# Designing a nanobody against a MerR family regulator

The target is a MerR family transcriptional regulator from Brevibacterium, possibly a single domain of the full protein.

Target sequence: MKIGDAAAQLGTAAHVLRHWEDEGVVVPDRTASGHRDYSTEHLSRCRIVLSCQSVGMSLAEIRAILHRGEAGRTEVIAARLSAIRAQRTSLDSAEKFLLHVRSCRHDLMTRCPECSEYAG

The binder is a 122-residue nanobody with three binding loops, CDR1 to CDR3.

Starting sequence: QVQLVESGGGLVQAGGSLRLSCAASGLTSSIIVMGWFRQAPGKEREFVAAIYRSGKTYYADSVKGRFTISRDNSKNTQYLQMNSLKPEDTAVYYCAADLREILSGNGGYAYWGQGTQVTVSS

Co-folded model of the target and the binder:
Amino acid sequence: MKIGDAAAQLGTAAHVLRHWEDEGVVVPDRTASGHRDYSTEHLSRCRIVLSCQSVGMSLAEIRAILHRGEAGRTEVIAARLSAIRAQRTSLDSAEKFLLHVRSCRHDLMTRCPECSEYAG
Amino acid sequence: QVQLVESGGGLVQAGGSLRLSCAASGLTSSIIVMGWFRQAPGKEREFVAAIYRSGKTYYADSVKGRFTISRDNSKNTQYLQMNSLKPEDTAVYYCAADLREILSGNGGYAYWGQGTQVTVSS
Repeated sequence: MKIGDAAAQLGTAAHVLRHWEDEGVVVPDRTASGHRDYSTEHLSRCRIVLSCQSVGMSLAEIRAILHRGEAGRTEVIAARLSAIRAQRTSLDSAEKFLLHVRSCRHDLMTRCPECSEYAG
Repeated sequence: QVQLVESGGGLVQAGGSLRLSCAASGLTSSIIVMGWFRQAPGKEREFVAAIYRSGKTYYADSVKGRFTISRDNSKNTQYLQMNSLKPEDTAVYYCAADLREILSGNGGYAYWGQGTQVTVSS
């Protein structure tokens, strides 16, 4: 699959895929004429990159995850898992707050004990 | 939020040069990529050039060797130096920026300028 078709299928731009190649994150094959050729495996790796970026990972962190021999990979994974757990806790608190607000009878949310507790 | 303001467009004869500027304001320290797009009358908007925070640059094939994207010593302004201009370079040029290395959707950038007209006469 050519880079233009790969970018379209992934919902991104060709220059983004060239950037990922330059950073060593996803390196496509080359045809005999020198054009980039994205395999099904390359596209799967690209989708992993998109998923990792959606949770705030940098390309450097993603490269470390995608390459098993990368130095510091275990530390990168552990740090990202810790950040994800903190994010989940924050989102769970926000959900609890909004569920309360939907049924809250107070006109002034700052005077509601549960609303004030959420705010800290 | 990021606001982008282009300047430097105008009328120039074929073979001439123009330098476009894009001043960014707001959450500018979060900008990962900046770019230029152009749209000629009756055509779809097309990619021209991009510069990443790392300094890495990318160009459309139609402008390689003629256009140079750069950032000045002020970290809030990017430039597009356009040399050897041709009539087919006539378009409205848009500055764009994104806070991610992922660009969603076709055209993909989250923030856009208003555009500046470049007209290249034969």

The target site comprises helical residues His15, Val16, Arg18, His19, Asp22, Glu23, Leu50, Gln53, Ser54 and Leu59, and loop residues Gly11, Thr12, Ala13, Met57 and Ser58. Numbering is sequential along each chain and follows no antibody scheme.

All structures and binding outcomes here are computed, and none is measured. Each candidate mutates the working design, the best binder so far, and is compared with it. We begin with the starting sequence, which cannot be placed reliably on the target.

## Candidate 1

The Ala50His, Tyr58Asn and Ile102Thr mutations reduce predicted affinity for the target. The first two lie in CDR2 and the third in CDR3. Neither this candidate nor its parent has a dependable pose, so contacts cannot explain the decline. The working design stays.

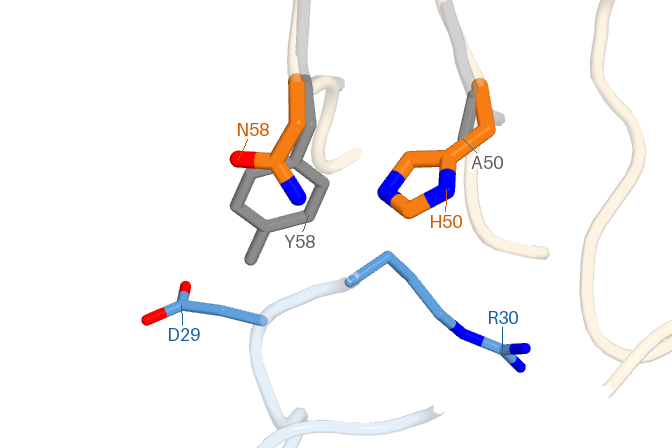
Tyr58Asn and Ala50His near target Asp29 and Arg30, with the old binder laid onto the new pose; in close-ups, old side chains are gray, new ones orange and target residues blue. Throughout, dashed lines are the polar contacts of just the one model drawn; some don't hold up in repeat predictions, and the text doesn't count them.

## Candidate 2

Ile32Phe with Ile102Leu yields a binder predicted to grip the target more firmly. A credible pose emerges, in which Phe32 of CDR1 grazes target His19 and Leu102 rests against target Ser54. Leucine branches farther from the backbone than isoleucine and may fit this helix better, though either mutation could be responsible. Both enter the working design.

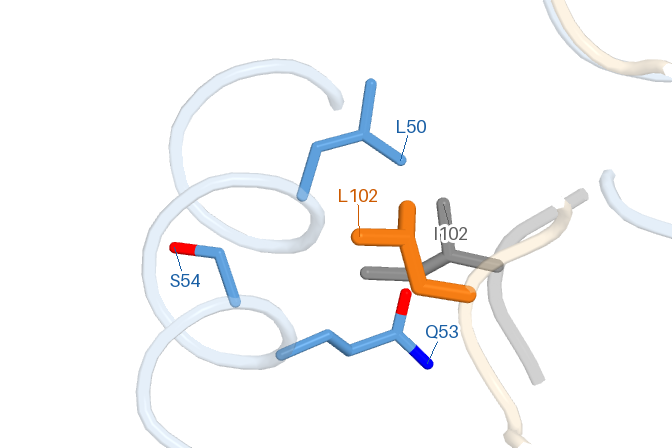
Ile102Leu with target Leu50, Gln53 and Ser54.

## Candidate 3

With Lys56Ile, Gly107Tyr and Tyr109His, the modelled hold on the target is far looser. In the working design, Lys56 brushes target Asp22 and Glu23, Gly107 forms a backbone hydrogen bond with target Gly11, and Tyr109 lies against and hydrogen-bonds to target His15. The candidate has no reliable pose. Losing a positive charge beside acids could contribute, as could crowding at position 107. We keep none of these mutations.

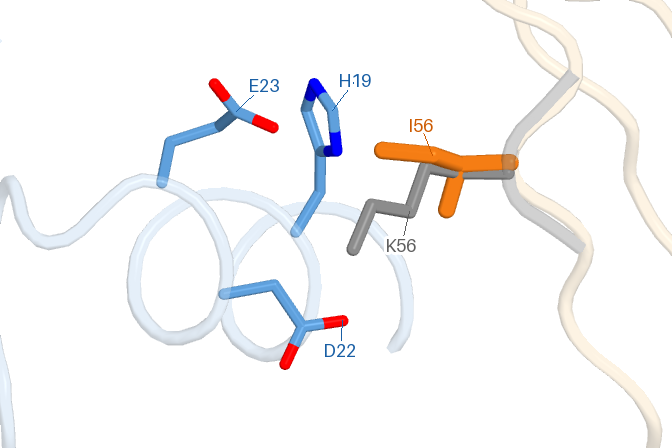
Lys56Ile, laid onto the earlier pose, with target His19, Asp22 and Glu23.

## Candidate 4

Together, Tyr58Leu, Leu102Tyr and Asn106Asp greatly destabilize the predicted complex. The binder's Tyr58 spreads across target His15, Arg18, His19 and Asp22, hydrogen-bonding to the last two. Leucine offers neither its ring nor its hydroxyl. Tyrosine at 102 may also be too bulky beside target Ser54, whereas Asn106 only skims target Gly11. The pose becomes uncertain, and the working design stands.

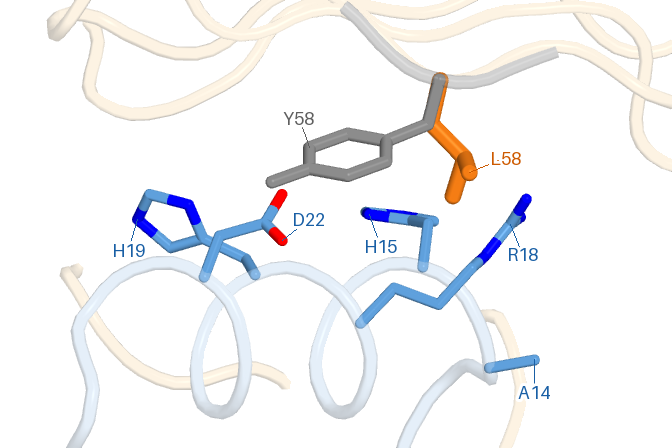
Tyr58Leu, laid onto the earlier pose, with target Ala14, His15, Arg18, His19 and Asp22.

## Candidate 5

Next come Leu103Pro and Gly107Ser, and predicted binding worsens. In the parent, Leu103 sits against target Val16 and the Gly107 backbone bonds to target Gly11; the candidate cannot be placed with confidence. Both mutations restrict backbone freedom, which may not suit CDR3 in this setting. The pair is set aside.

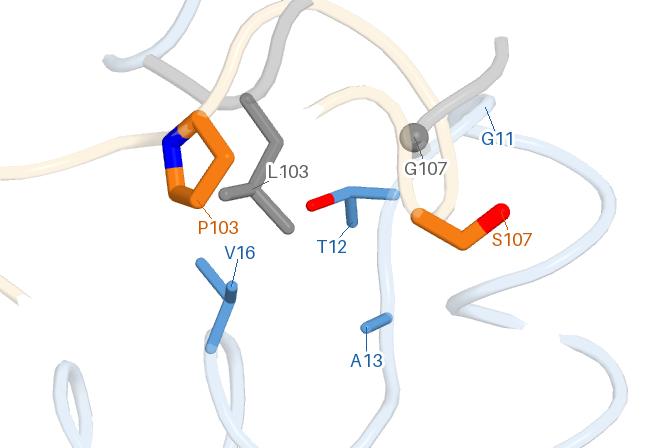
Leu103Pro and Gly107Ser with target Gly11, Thr12, Ala13 and Val16.

## Candidate 6

Modelling suggests that with Met34Ala, Ser54Asp and Asn106Asp the binder gains affinity. Binder position 54, in CDR2, previously had no stable contact. Its aspartate now hydrogen-bonds to target His19, a plausible benefit despite the like charge of target Glu23 nearby. Tyr58 gives up its own bond to that histidine, while Lys56 settles against it.

In CDR3, Asp106 lightly touches target Thr12, Ala13 and Ala14, and Gly105 gains a backbone bond with target Gly11. Position 34 makes no lasting target contact before or after. The credit cannot be divided, and all three mutations carry forward.

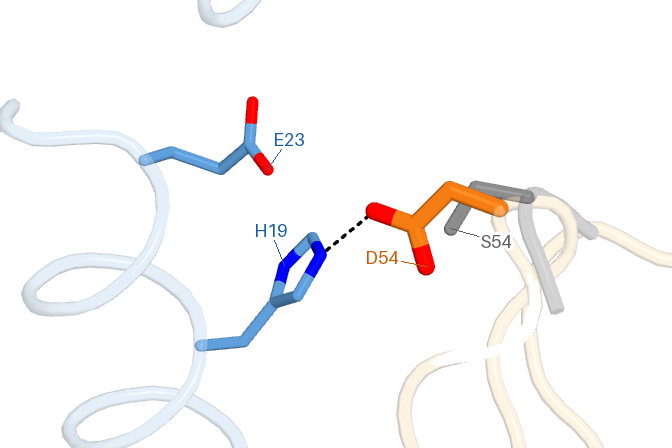
Binder mutation Ser54Asp with target His19 and Glu23.

## Candidate 7

The Tyr52Glu, Tyr59Arg and Asp106Glu mutations sharply reduce predicted affinity. In the working design, Tyr52 contacts target His15 and His19 and hydrogen-bonds to the former, Tyr59 bonds through its backbone to target Arg18, and Asp106 is peripheral. No dependable pose remains. Glutamate at 52 probably cannot cover the histidines as a ring does, and Arg59 might repel target Arg18. The candidate is dropped.

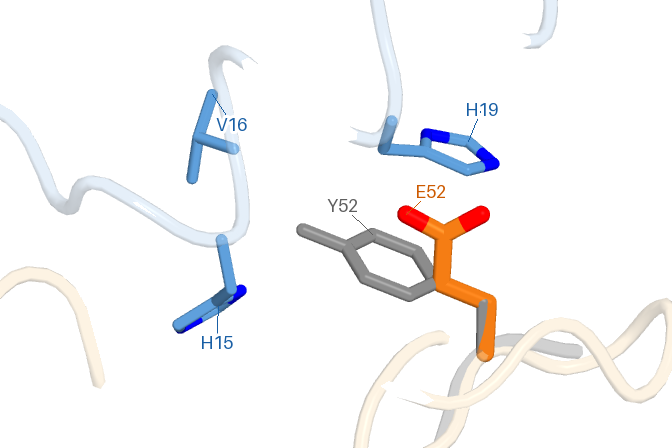
Tyr52Glu, laid onto the earlier pose, with target His15, Val16 and His19.

## Candidate 8

Combining Tyr52Leu, Tyr58Phe and Leu102Arg yields a much weaker predicted grip. The binder loses the hydroxyls suited to hydrogen-bonding from position 52 to target His15 and from position 58 to target Asp22. A long, charged side chain also replaces the leucine beside target Ser54. Any of these could explain why the pose becomes unreliable, and the working design is unchanged.

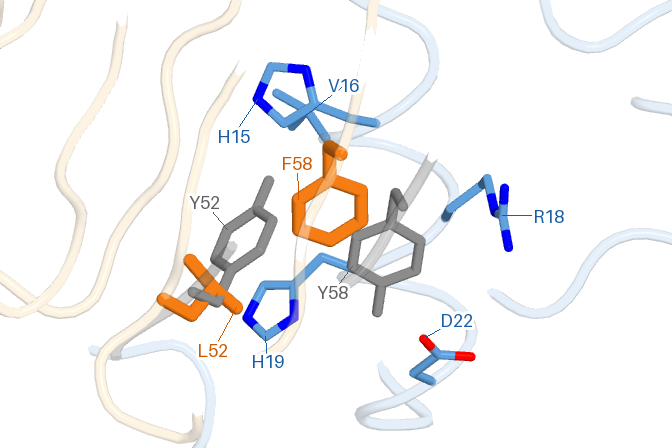
Tyr58Phe and Tyr52Leu with target His15, Val16, Arg18, His19 and Asp22.

## Candidate 9

When Leu103Pro and Gly107Ser are made in the current working design, the modelled hold is far looser. Leu103 still meets target Val16 in this parent, but Gly107 has no persistent contact. The candidate again lacks a credible pose, so the cause may lie at position 103 or in loop shape. The pair is not adopted.

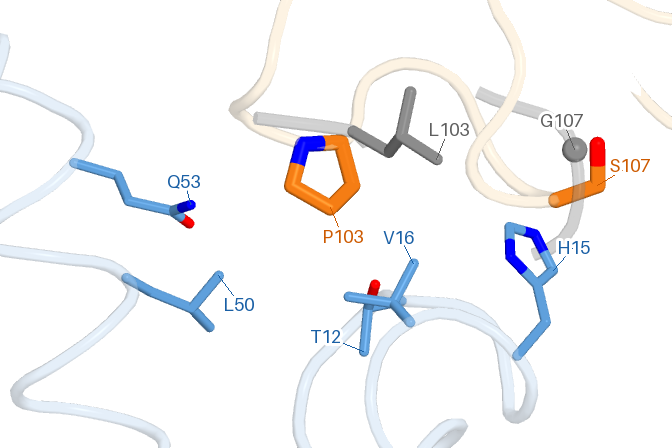
Leu103Pro and Gly107Ser with target Thr12, His15, Val16, Leu50 and Gln53.

## Candidate 10

Asp98Asn, Leu103Pro and Tyr109Phe together stabilize the predicted complex. Pro103 keeps the contact with target Val16 and adds target Leu50, both nonpolar partners suited to its ring. Phe109 stays against target His15 without the tyrosine's hydrogen bond, and the Gly107 backbone now bonds to that histidine. Position 98 has no stable target contact in either form.

Elsewhere, Glu101 comes to rest on target Ser58, while Tyr52 and Tyr58 lose their packing against target His15 and Gly105 loses its bond to target Gly11. All three mutations join the working design. Proline, part of candidates 5 and 9, apparently depends on the sequence around it.

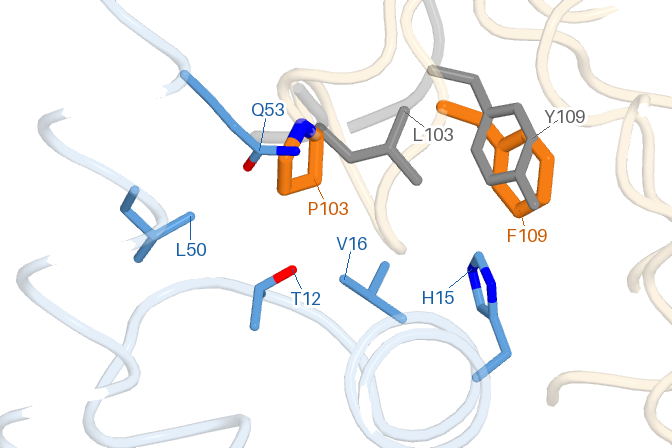
Leu103Pro and Tyr109Phe with target Thr12, His15, Val16, Leu50 and Gln53.

## Candidate 11

We turn to Arg53Ser and Gly107Ser, and predicted binding improves. Binder position 53, in CDR2, has no lasting target contact either way, and Ser107 preserves glycine's backbone bond to target His15. The contacts therefore do not explain the gain. Both mutations are kept, so Pro103 and Ser107, unfavorable as a pair earlier, now coexist in a changed background.

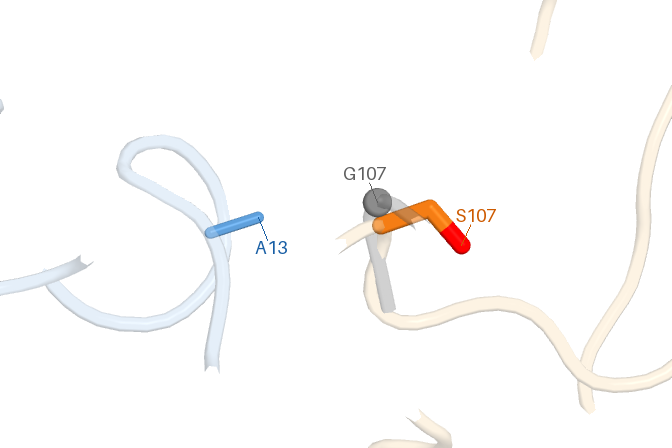
Gly107Ser with target Ala13.

## Candidate 12

Modelling suggests that with Tyr52Gln, Tyr58Thr and Gly105Asn the binder loses much of its affinity. In the parent, Tyr52 hydrogen-bonds to target His15, including its backbone, and leans on target His19. Tyr58 covers target Arg18, His19 and Asp22, bonding to the aspartate, while Gly105 skims target Gly11 and Thr12. The candidate has no trustworthy pose, suggesting that polar groups alone may not replace the rings. It is discarded.

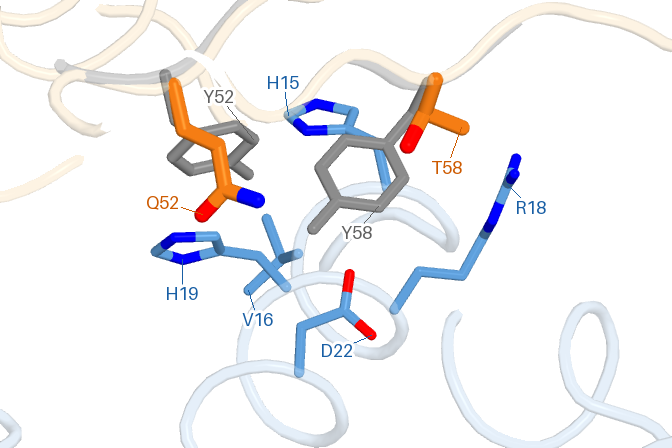
Tyr58Thr and Tyr52Gln, laid onto the earlier pose, with target His15, Val16, Arg18, His19 and Asp22.

## Candidate 13

The Lys56Asn and Tyr58Gln mutations greatly reduce predicted affinity. In the working design, Lys56 lies along target Asp22 and forms a salt bridge with target Glu23, which neutral asparagine cannot do. Glutamine lacks the flat surface that Tyr58 presents to the same helix. Both losses may contribute to the unsettled pose, and neither mutation is kept.

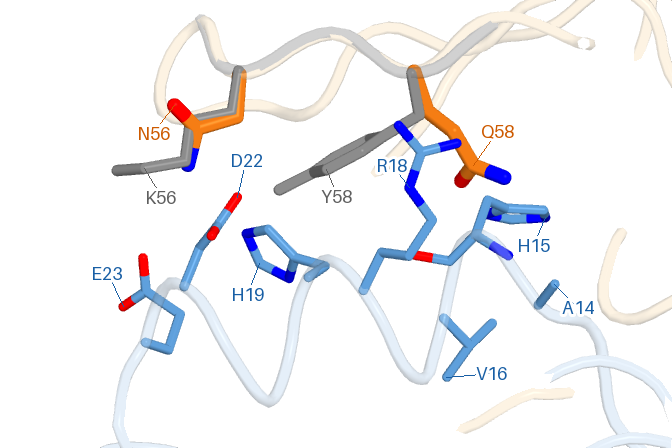
Tyr58Gln and Lys56Asn, laid onto the earlier pose, with target Ala14, His15, Val16, Arg18, His19, Asp22 and Glu23.

## Candidate 14

Lys56Arg with Leu102Thr yields a binder predicted to grip far less firmly, with no reliable pose. Arginine preserves the positive charge facing target Asp22 and Glu23, but its broader tip may fit poorly. Alternatively, threonine may be too short to replace Leu102 against target Gln53 and Ser54. The working design stays.

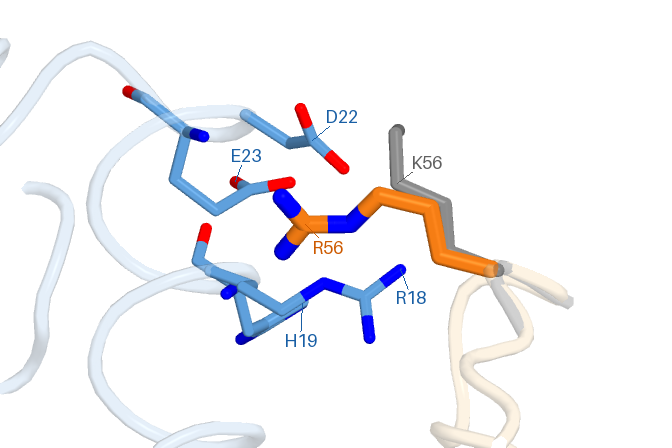
Lys56Arg, laid onto the earlier pose, with target Arg18, His19, Asp22 and Glu23.

## Candidate 15

With Tyr58Trp, Glu101Gln and Asp106Leu, the modelled hold is much looser. Tryptophan is aromatic but larger, and may not reproduce the bond from Tyr58 to target Asp22. The parent's Glu101 bonds through its backbone to target Gln53, rests on target Ser58 and Leu59, and bonds to the latter's backbone; glutamine may serve less well there. Asp106 only brushes the target loop. The candidate's pose is uncertain, and it is not retained.

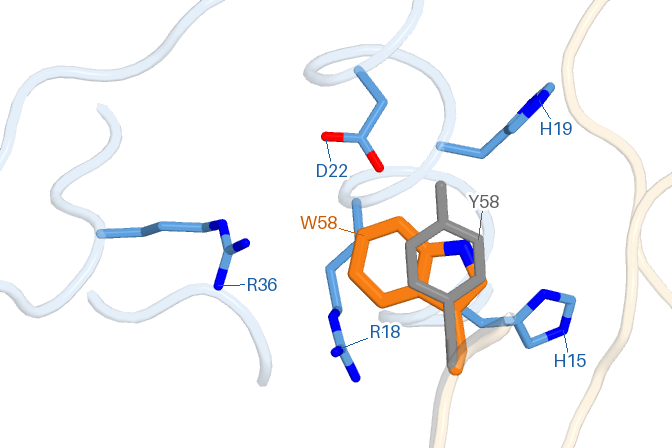
Tyr58Trp, laid onto the earlier pose, with target His15, Arg18, His19, Asp22 and Arg36.

## Candidate 16

Asp106Asn, Ser107Ala and Gly108Glu strongly destabilize the predicted complex. Asn106 still grazes the target loop, but Ala107 contacts target Thr12 where Ser107 had bonded to target His15. Glu108 loses glycine's light contacts with target Ala13, His15 and Val16.

Although Gly105 gains a backbone bond to target Thr12, Glu101 loses its bond to target Gln53 and Pro103 leaves target Val16. CDR3 appears to shift unfavorably, and the working design stands.

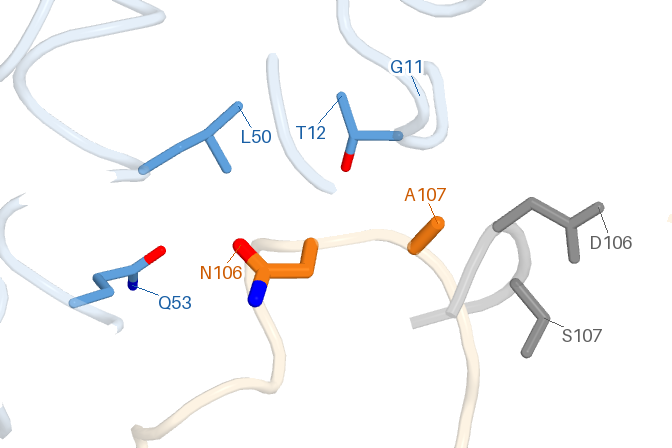
Asp106Asn and Ser107Ala with target Gly11, Thr12, Leu50 and Gln53, with the old binder laid onto the new pose.

## Candidate 17

With Gly105Ser and Asp106Thr, predicted binding worsens greatly. Ser105 skims target Gly11 and Thr12 as glycine did, and Thr106 trades the aspartate's light contacts for closer packing against target Gly11. Pro103 again parts from target Val16, hinting that these peripheral residues help position the loop. Neither mutation is kept.

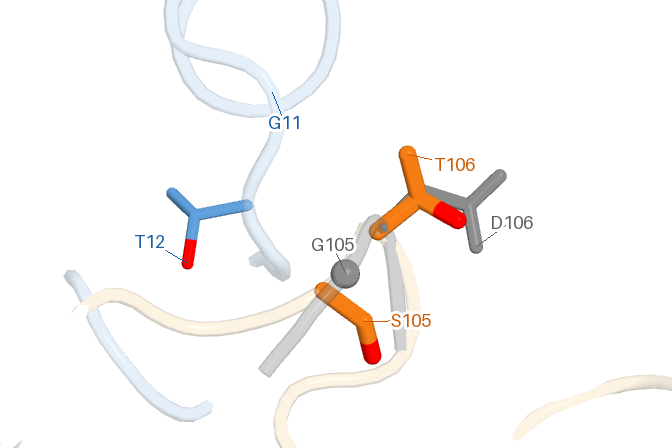
Asp106Thr and Gly105Ser with target Gly11 and Thr12.

## What the target wants

Candidate 11 is the best design overall. Its predicted binding is far better than at the start, with a moderately confident interface. It carries Ile32Phe, Met34Ala, Arg53Ser, Ser54Asp, Asp98Asn, Ile102Leu, Leu103Pro, Asn106Asp, Gly107Ser and Tyr109Phe.

Final sequence: QVQLVESGGGLVQAGGSLRLSCAASGLTSSIFVAGWFRQAPGKEREFVAAIYSDGKTYYADSVKGRFTISRDNSKNTQYLQMNSLKPEDTAVYYCAANLRELPSGDSGFAYWGQGTQVTVSS

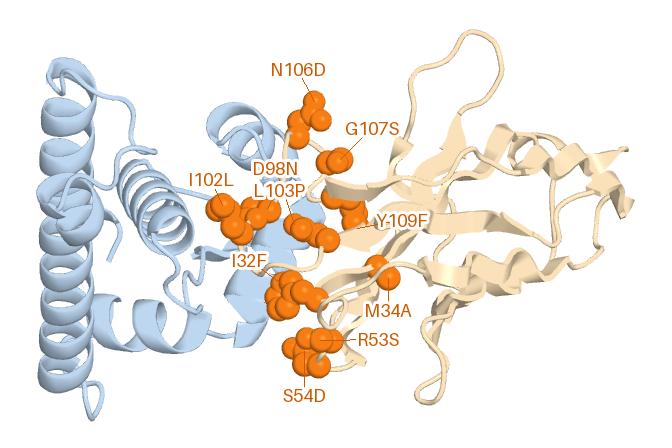
The final complex, with the target pale blue, the binder pale orange and side chains that differ from the start as orange spheres.

Along the target helix from His15 to Glu23, the predictions favor aromatic rings with well-placed polar groups. The binder's Tyr52 and Tyr58 combine packing with hydrogen bonds, Asp54 bonds to target His19, and Lys56 pairs with target Glu23. Target His15 is surrounded by the binder's Phe47, Ala50, Phe109 and Ser107 backbone, while the Tyr59 backbone engages target Arg18. Like charges persist between binder Asp54 and target Glu23, and between binder Lys64 and target Arg18.

In CDR3, the predictions favor Glu101 at the backbone of target Leu59, nonpolar Leu102 against target Gln53 and Ser54, and compact Pro103 against target Val16 and Leu50, followed by Gly105, Asp106, Ser107 and Gly108.

They argue against replacing binder Tyr52, Tyr58, Lys56 or Leu102, even with similar residues, and against loop changes that draw Pro103 away from target Val16. Since every candidate combines mutations, these preferences are inferences, and they may shift with the surrounding sequence.